Designing a minibinder against universal stress protein G

The target, universal stress protein G from Planctomycetia, has the sequence: MKNWFMNKKVLVPVDFSEESMKAVDDAIEMADTNELVHVVHVAPDLDVTTPGVVWESISEDVQREHVLKTFAKTFASPKYDGVSYHVAFGDAGRGIVKHAEQIDADVIVMPSHGRAGFRRLLLGSVAERVLRLAHLPVLVLRH

The starting binder, 63 residues long, has the sequence: MSEVEKEFEEFAKFLIEYIERKKGKFKIDEDEAREYSNKYEGSLALVLEDDDKIFLLYVPKKR

Folding the sequences together gives this model.
């Protein structure tokens, strides 16, 4: 069996939901090595008005520190050793694709977050946007 | 066959074998795969299902 994931860089977006956590675990299982697995959280931008422009930068530093602490807590198990963690800001779908391009990812592995009840139910809004914008393979999982 | 089609076939083959090893059972949903391919014109799609889990492989034609 040929392992498509040999030497492939994998980007896994997370929002810390169970579905995104299962997507990380699947990515680690499929990936060649944990050092090729990159996890990203795209936090929303704060609304910026003219008087609020400077405060966005301060808020991003605080948000980044919070997310990094959350990564450390969430992925404390040795099974995640070698995984890289990243924080980005902005629209989730665009942020995921932009980050994939910045790191030269070979594939995005992500949860659907779509409704379960029907086999023809579509992807959640983030996954749908990623598919529309991506220029690389995307593996979408629904658990 | 194009490079994109070759990549899609290799990735799809890997996923099928991976799922067969782990679950033993799956089905291919050709109708749903066609919906995604049509919706995102020019893209290749594969939809694999077992019990409650779905895998959608999506490979855009443009890189």
């Amino acid at each position: 069996m040929k392992n498509w994931f040999m030497n492939k860089k994998v980007l896994v977006p997370v929002d810390f939901s169970e579905e995104s956590m299962k997507a990380v675990d699947d990515a680690i299982e499929m990936a060649d090595t944990n050092e090729l697995v990159h996890v990203v959280h795209v936090a929303p931008d704060l609304d910026v008005t003219t008087p609020g422009v400077v405060w966005e930068s301060i808020s991003e530093d605080v948000q980044r520190e919070h997310v990094l602490k959350t990564f450390a807590k969430t992925f404390a198990s040795p099974k995640y050793d070698g995984v890289s963690y990243h924080v980005a800001f902005g629209d989730a779908g665009r942020g995921i694709v932009k980050h994939a391009e910045q790191i030269d990812a070979d594939v995005i592995v992500m949860p659907s977050h779509g409704r379960a009840g029907f086999r023809r139910l579509l992807l959640g809004s983030v996954a749908e946007r990623v598919l529309r914008l991506a220029h690389l393979p995307v593996l979408v999982l629904r658990h | 066959m194009s490079e994109v089609e070759k990549e899609f076939e290799e990735f799809a083959k890997f996923l099928i074998e991976y799922i067969e090893r782990k679950k033993g059972k799956f089905k291919i949903d050709e109708d749903e795969a066609r919906e995604y391919s049509n919706k995102y014109e020019g893209s290749l799609a594969l939809v694999l299902e077992d019990d409650d889990k779905i895998f959608l492989l999506y490979v855009p034609k443009k890189r």

The site centers on a target strand, V138 to R142, which pairs with the binder's third strand. On one side, the binder's first helix covers target W4, F5, E29 and M30. On the other, its second helix and the following loop face target R120, L123, E128, L131 and R132.

None of these binders was made or assayed; all structures and binding effects are predictions. Each design adds substitutions to the template, the best binder so far.

The first design carries K39E. Binder K39, in the second helix, forms a salt bridge with target E128 but lies near the like charge of R132. Introducing K39E leaves the predicted affinity about the same. The glutamate bridges to target R132 and now sits near E128, apparently exchanging one mix of attraction and repulsion for another. The template keeps K39.

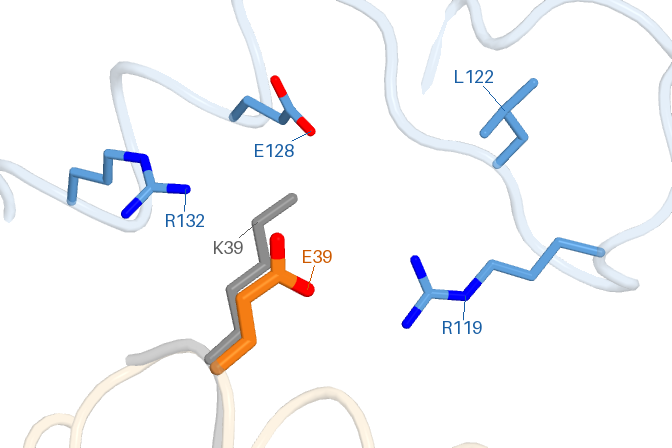
K39E with target R119, L122, E128 and R132; in the close-ups, the old side chain is gray, the new one orange and the target blue. In every panel, a dashed line is a polar contact in that particular model; only those that persist from model to model count as bonds in the text.

D52W alters a loop residue that only grazes target R142 and H143. With D52W included, the binder is expected to underperform the template. The tryptophan rests against both residues, but the neighboring strand pairing rearranges: binder K53 takes over from I54 the backbone hydrogen bond to target R142 and loses its salt bridge to target D26. The disturbance probably costs more than the added contact returns, and D52 stays.

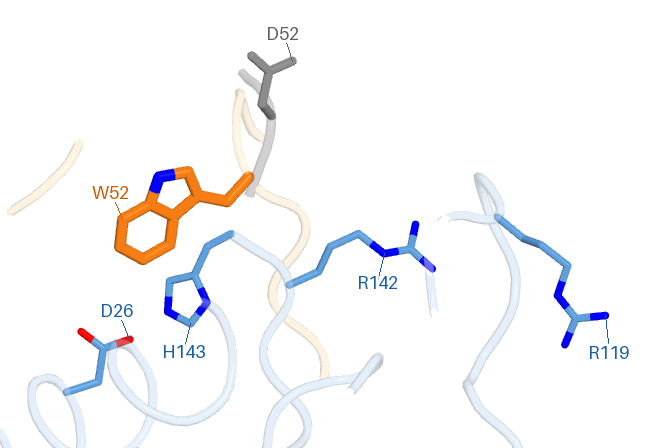
D52W with target D26, R119, R142 and H143.

D31L/E32I replaces two acids in the second helix. D31 has no lasting contact with the target, and E32 just brushes target R119 to L121. Versus the template, this variant is probably an equally good binder. I32 leans on target R120, while L31 still finds no partner. Hydrophobic groups seem to add little at this rim, and neither is kept.

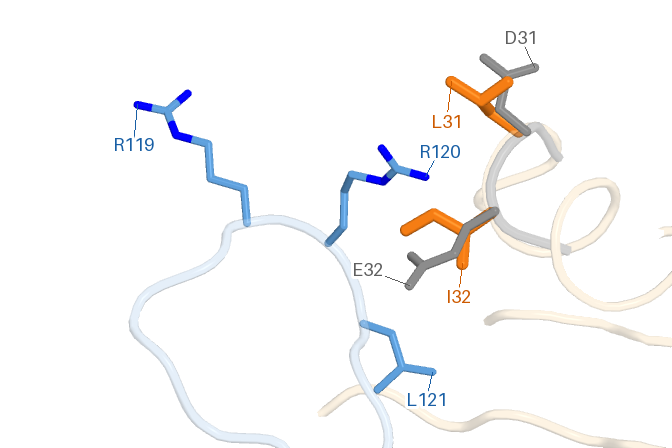
D31L/E32I with target R119, R120 and L121.

Next comes Y40R/L57W. Binder Y40 lies against target L131 and R132, while L57, in the third strand, has only glancing contact with target V138 and L139. Once both substitutions are made, the modelled grip is looser than the template's. R40 hydrogen-bonds to the target backbone at L131, R132 and A134, and W57 engages target L131 and V138. However, binder F55 loses target L139, and the K53 salt bridge and a Y58 hydrogen bond disappear. Either losing the ring at 40 or crowding the strand could be responsible, and both substitutions are dropped.

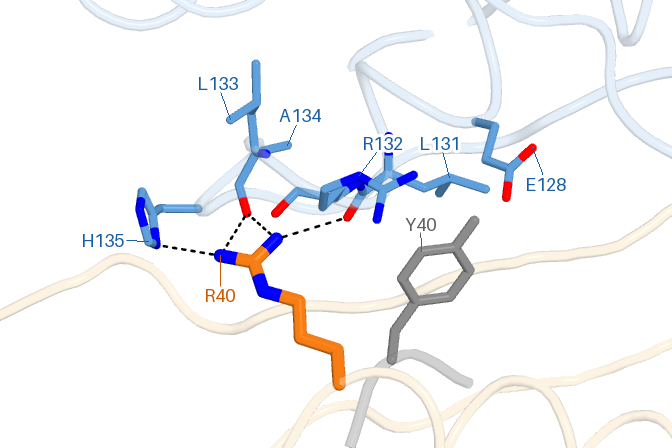
Y40R/L57W, shown at position 40 with target E128 and L131 to H135.

E7Y changes a first-helix residue that touches target W4. Relative to the template, predicted binding deteriorates. The tyrosine retains W4 and also reaches target P137, so the contacts do not explain the loss. E7 remains.

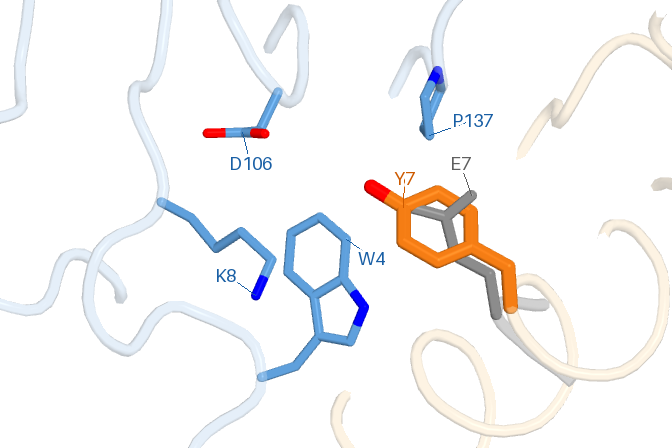
E7Y with target W4, K8, D106 and P137.

D52N returns to the loop aspartate at the fringe of target R142 and H143. Introducing it has little effect on computed affinity, and the template stands. The asparagine stays just as peripheral. Read alongside D52W, this suggests that the position is more sensitive to bulk than to charge.

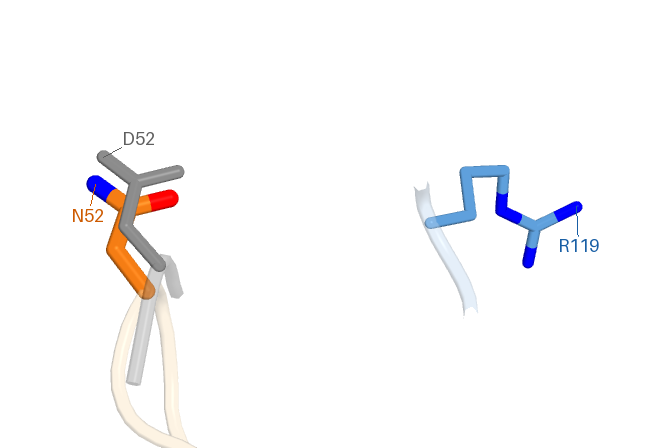
D52N with target R119.

F55V substitutes the third-strand phenylalanine that covers target L139 and L141. With F55V in place, the binder is predicted to fall far short of the template. No reliable bound arrangement emerges, so the valine's contacts cannot be described. It is probably too short to cover the two leucines, and F55 is retained.

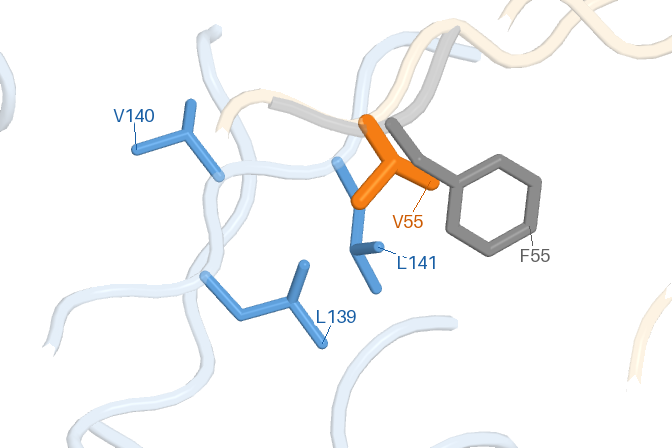
F55V with target L139, V140 and L141.

In F14L/L57F, the first substitution replaces a ring nestled among target N3, W4, F5 and M30, and the second revisits the lightly engaged L57. Versus the template, this variant is probably the weaker binder. L14 reaches only target W4, which binder E7 no longer touches, and F57 merely skims target P137 and V138. The reduced coverage at 14 is a plausible cause, although an aromatic residue at 57 also accompanied the earlier loss with Y40R. Neither substitution is kept.

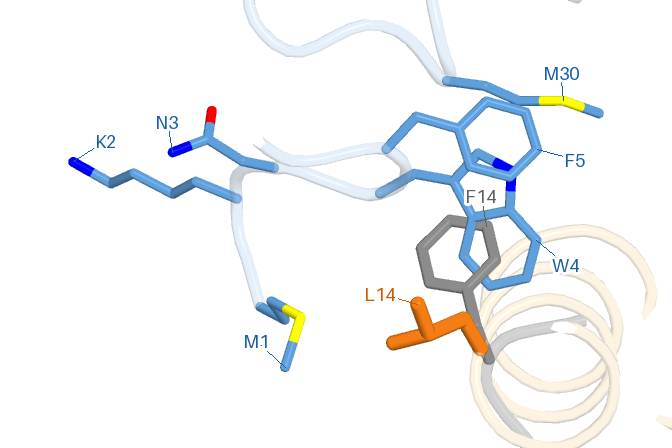
F14L/L57F, shown at position 14 with target M1 to F5 and M30.

Y58I acts further along the third strand. Binder Y58 touches target L131 and V138 and hydrogen-bonds to the backbone of each. Once Y58I is made, the binder is expected to hold the target more tightly than the template does. The isoleucine gives up the hydrogen bond to target L131 but still presses against that residue and preserves the backbone pairing with V138. Its β-branched side chain favors a strand conformation and may fit the nonpolar surface better. This design becomes the template.

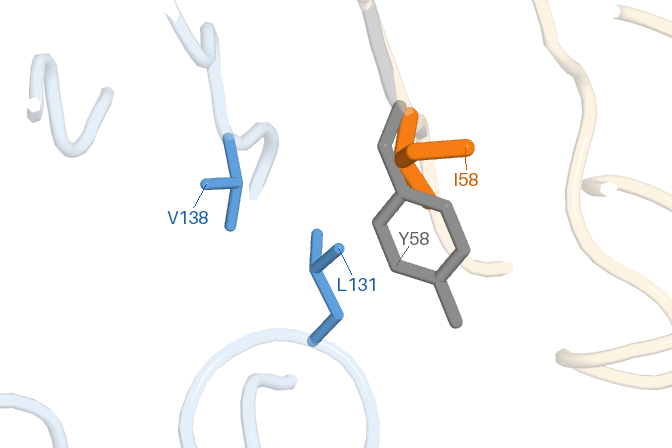
Y58I with target L131 and V138.

E7M/F11W changes the first helix, where E7 meets target W4 and F11 spans target W4, F5, V107, P137 and L139. Relative to the new template, computed binding is essentially unchanged. M7 turns to target P137, while W11 gains target K8 and D106 but lets go of W4 and L139. The gains and losses may simply cancel, and the pair is not adopted.

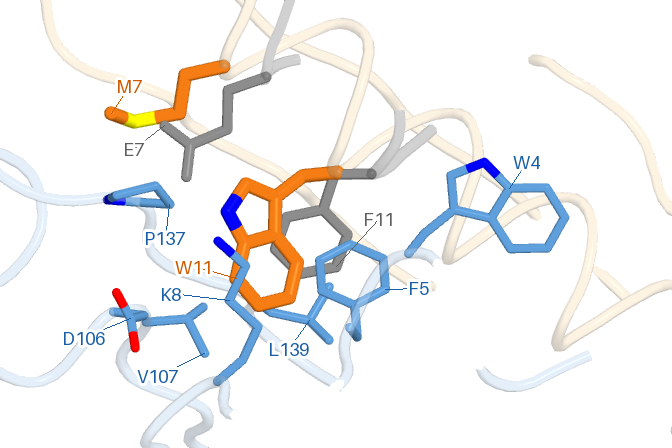
E7M/F11W with target W4, F5, K8, D106, V107, P137 and L139.

L56V/V59A shortens two third-strand residues: L56 contacts target L123 and V140, and V59 contacts target P137. Introducing the pair leaves predicted affinity much as it was. V56 loses its side-chain contacts but keeps the backbone hydrogen bond to target V140, and A59 still reaches P137. Backbone pairing may matter more here than side-chain size. The template is unchanged.

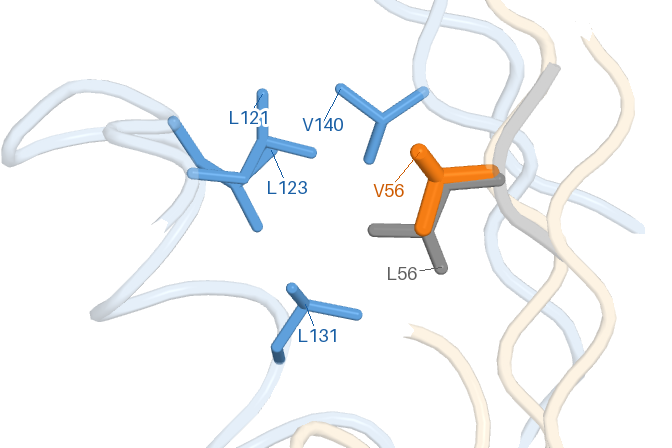
L56V/V59A, shown at position 56 with target L121, L123, L131 and V140.

F11I/Y40F alters both flanks, replacing the ring that spreads around target W4 and P137 and the tyrosine beside target L131 and R132. With both included, the binder is predicted to outbind the template. I11 makes a smaller footprint, on W4 and P137 alone, and binder E10 now touches W4. F40 extends its contact to target L123 and E128. Removing the hydroxyl may let the ring settle closer to the leucines, but neither substitution is tested alone, so the credit belongs to the pair. Both enter the template.

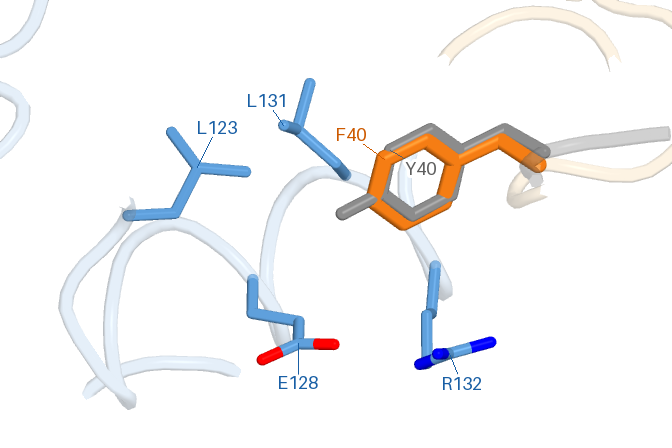
F11I/Y40F, shown at position 40 with target L123, E128, L131 and R132.

Y36K replaces a second-helix tyrosine that lies on target L123 and hydrogen-bonds to the backbone of target L121. Versus the template, the variant probably binds about equally well. The hydrogen bond is lost, but the lysine still touches L123, perhaps because its aliphatic stem can stand in for the ring. Y36 is kept.

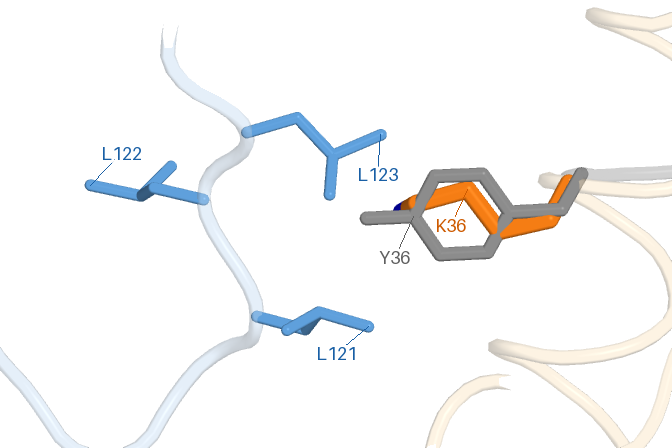
Y36K with target L121, L122 and L123.

E10M/F55Q changes the glutamate next to target W4 and the phenylalanine over target L139 and L141. Once these are made, the modelled hold on the target is weaker than the template's. M10 maintains the W4 contact. Q55 keeps target L141 and hydrogen-bonds to the backbone of target R142, but it leaves L139, and binder I54 loses its pairing with R142. Given the result for F55V, removal of the ring is the likelier cause. Both substitutions are discarded.

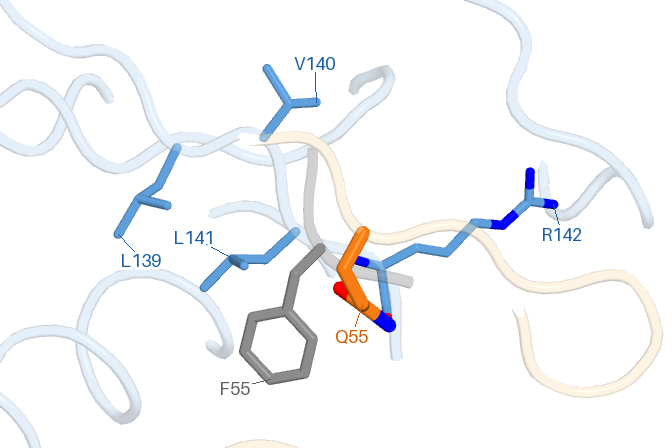
E10M/F55Q, shown at position 55 with target L139 to R142.

K39Y/L56I replaces the lysine bridged to target E128 and the leucine that now contacts target L121, L123 and V140. Relative to the template, predicted binding holds about level. Y39 hydrogen-bonds to both target E128 and R132, whereas I56 retains only V140, including the backbone bond. The effects may offset each other, or both may be small, as the earlier designs at these positions suggest. Neither is carried forward.

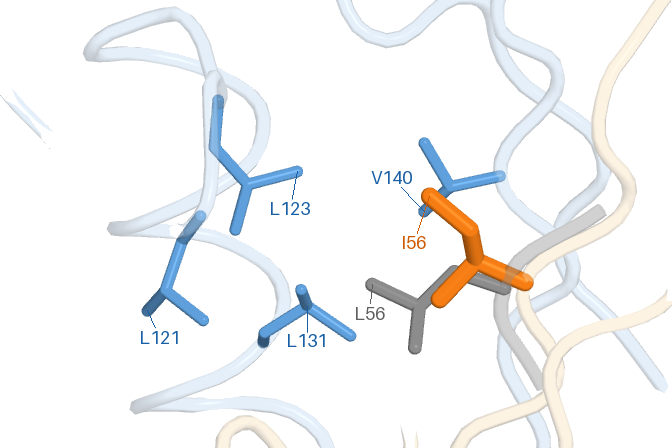
K39Y/L56I, shown at position 56 with target L121, L123, L131 and V140.

K62H alters a residue near the binder's C terminus that has no persistent target contact. Introducing it leaves the expected affinity about the same. The histidine only grazes target H135, probably too lightly to matter, and K62 stays.

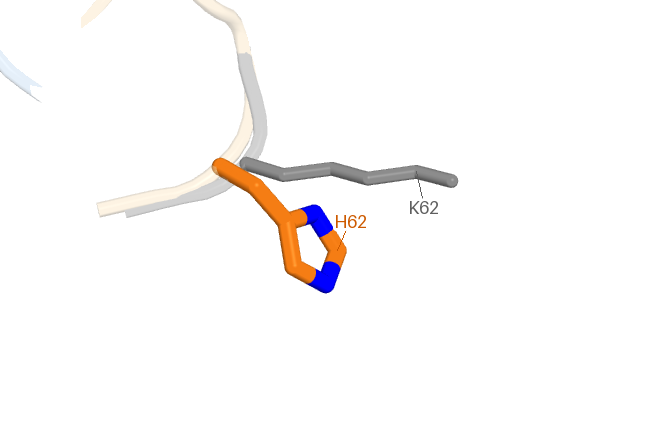
K62H, with no target residue near enough to be drawn.

The best design overall is F11I/Y40F/Y58I, which is predicted to bind far better than the starting binder and has a confidently modelled interface. Its sequence is: MSEVEKEFEEIAKFLIEYIERKKGKFKIDEDEAREYSNKFEGSLALVLEDDDKIFLLIVPKKR

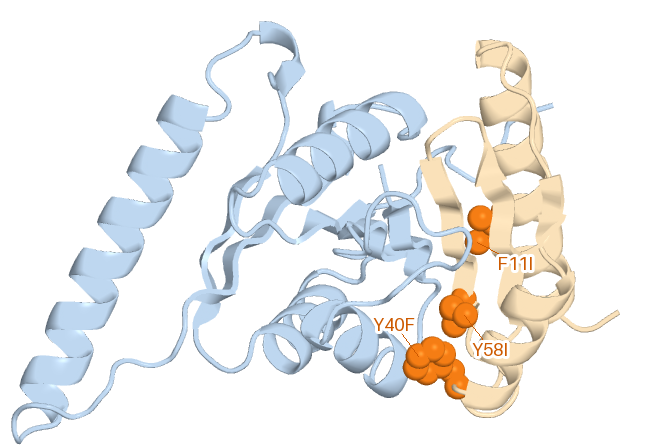
The final complex, with the target pale blue, the binder pale orange and the side chains that differ from the start as orange spheres.

For this target, the predictions favor a binder strand that pairs through positions 54, 56 and 58 with the backbone of target R142, V140 and V138. The clearest side-chain requirement is the phenylalanine at 55, over target L139 and L141. At 58, isoleucine is preferred to tyrosine against target L131. On the flanks, the predictions favor isoleucine at 11, by target W4 and P137, together with phenylalanine at 40, by target L123 and L131. The ring at 14 appears worth keeping over target F5 and M30. The final model also retains polar links from binder Y18 and K22 to target E29 and from binder K53 to target D26, though these residues were never varied.

Binder positions 31, 32, 36, 39, 56, 59 and 62 appear tolerant of the side chains tried. The predictions argue against a small or polar residue at 55, tryptophan at 52 and tyrosine at 7, and less certainly against arginine at 40 or an aromatic residue at 57. Above all, they disfavor gaining a contact at the price of disturbing the strand pairing.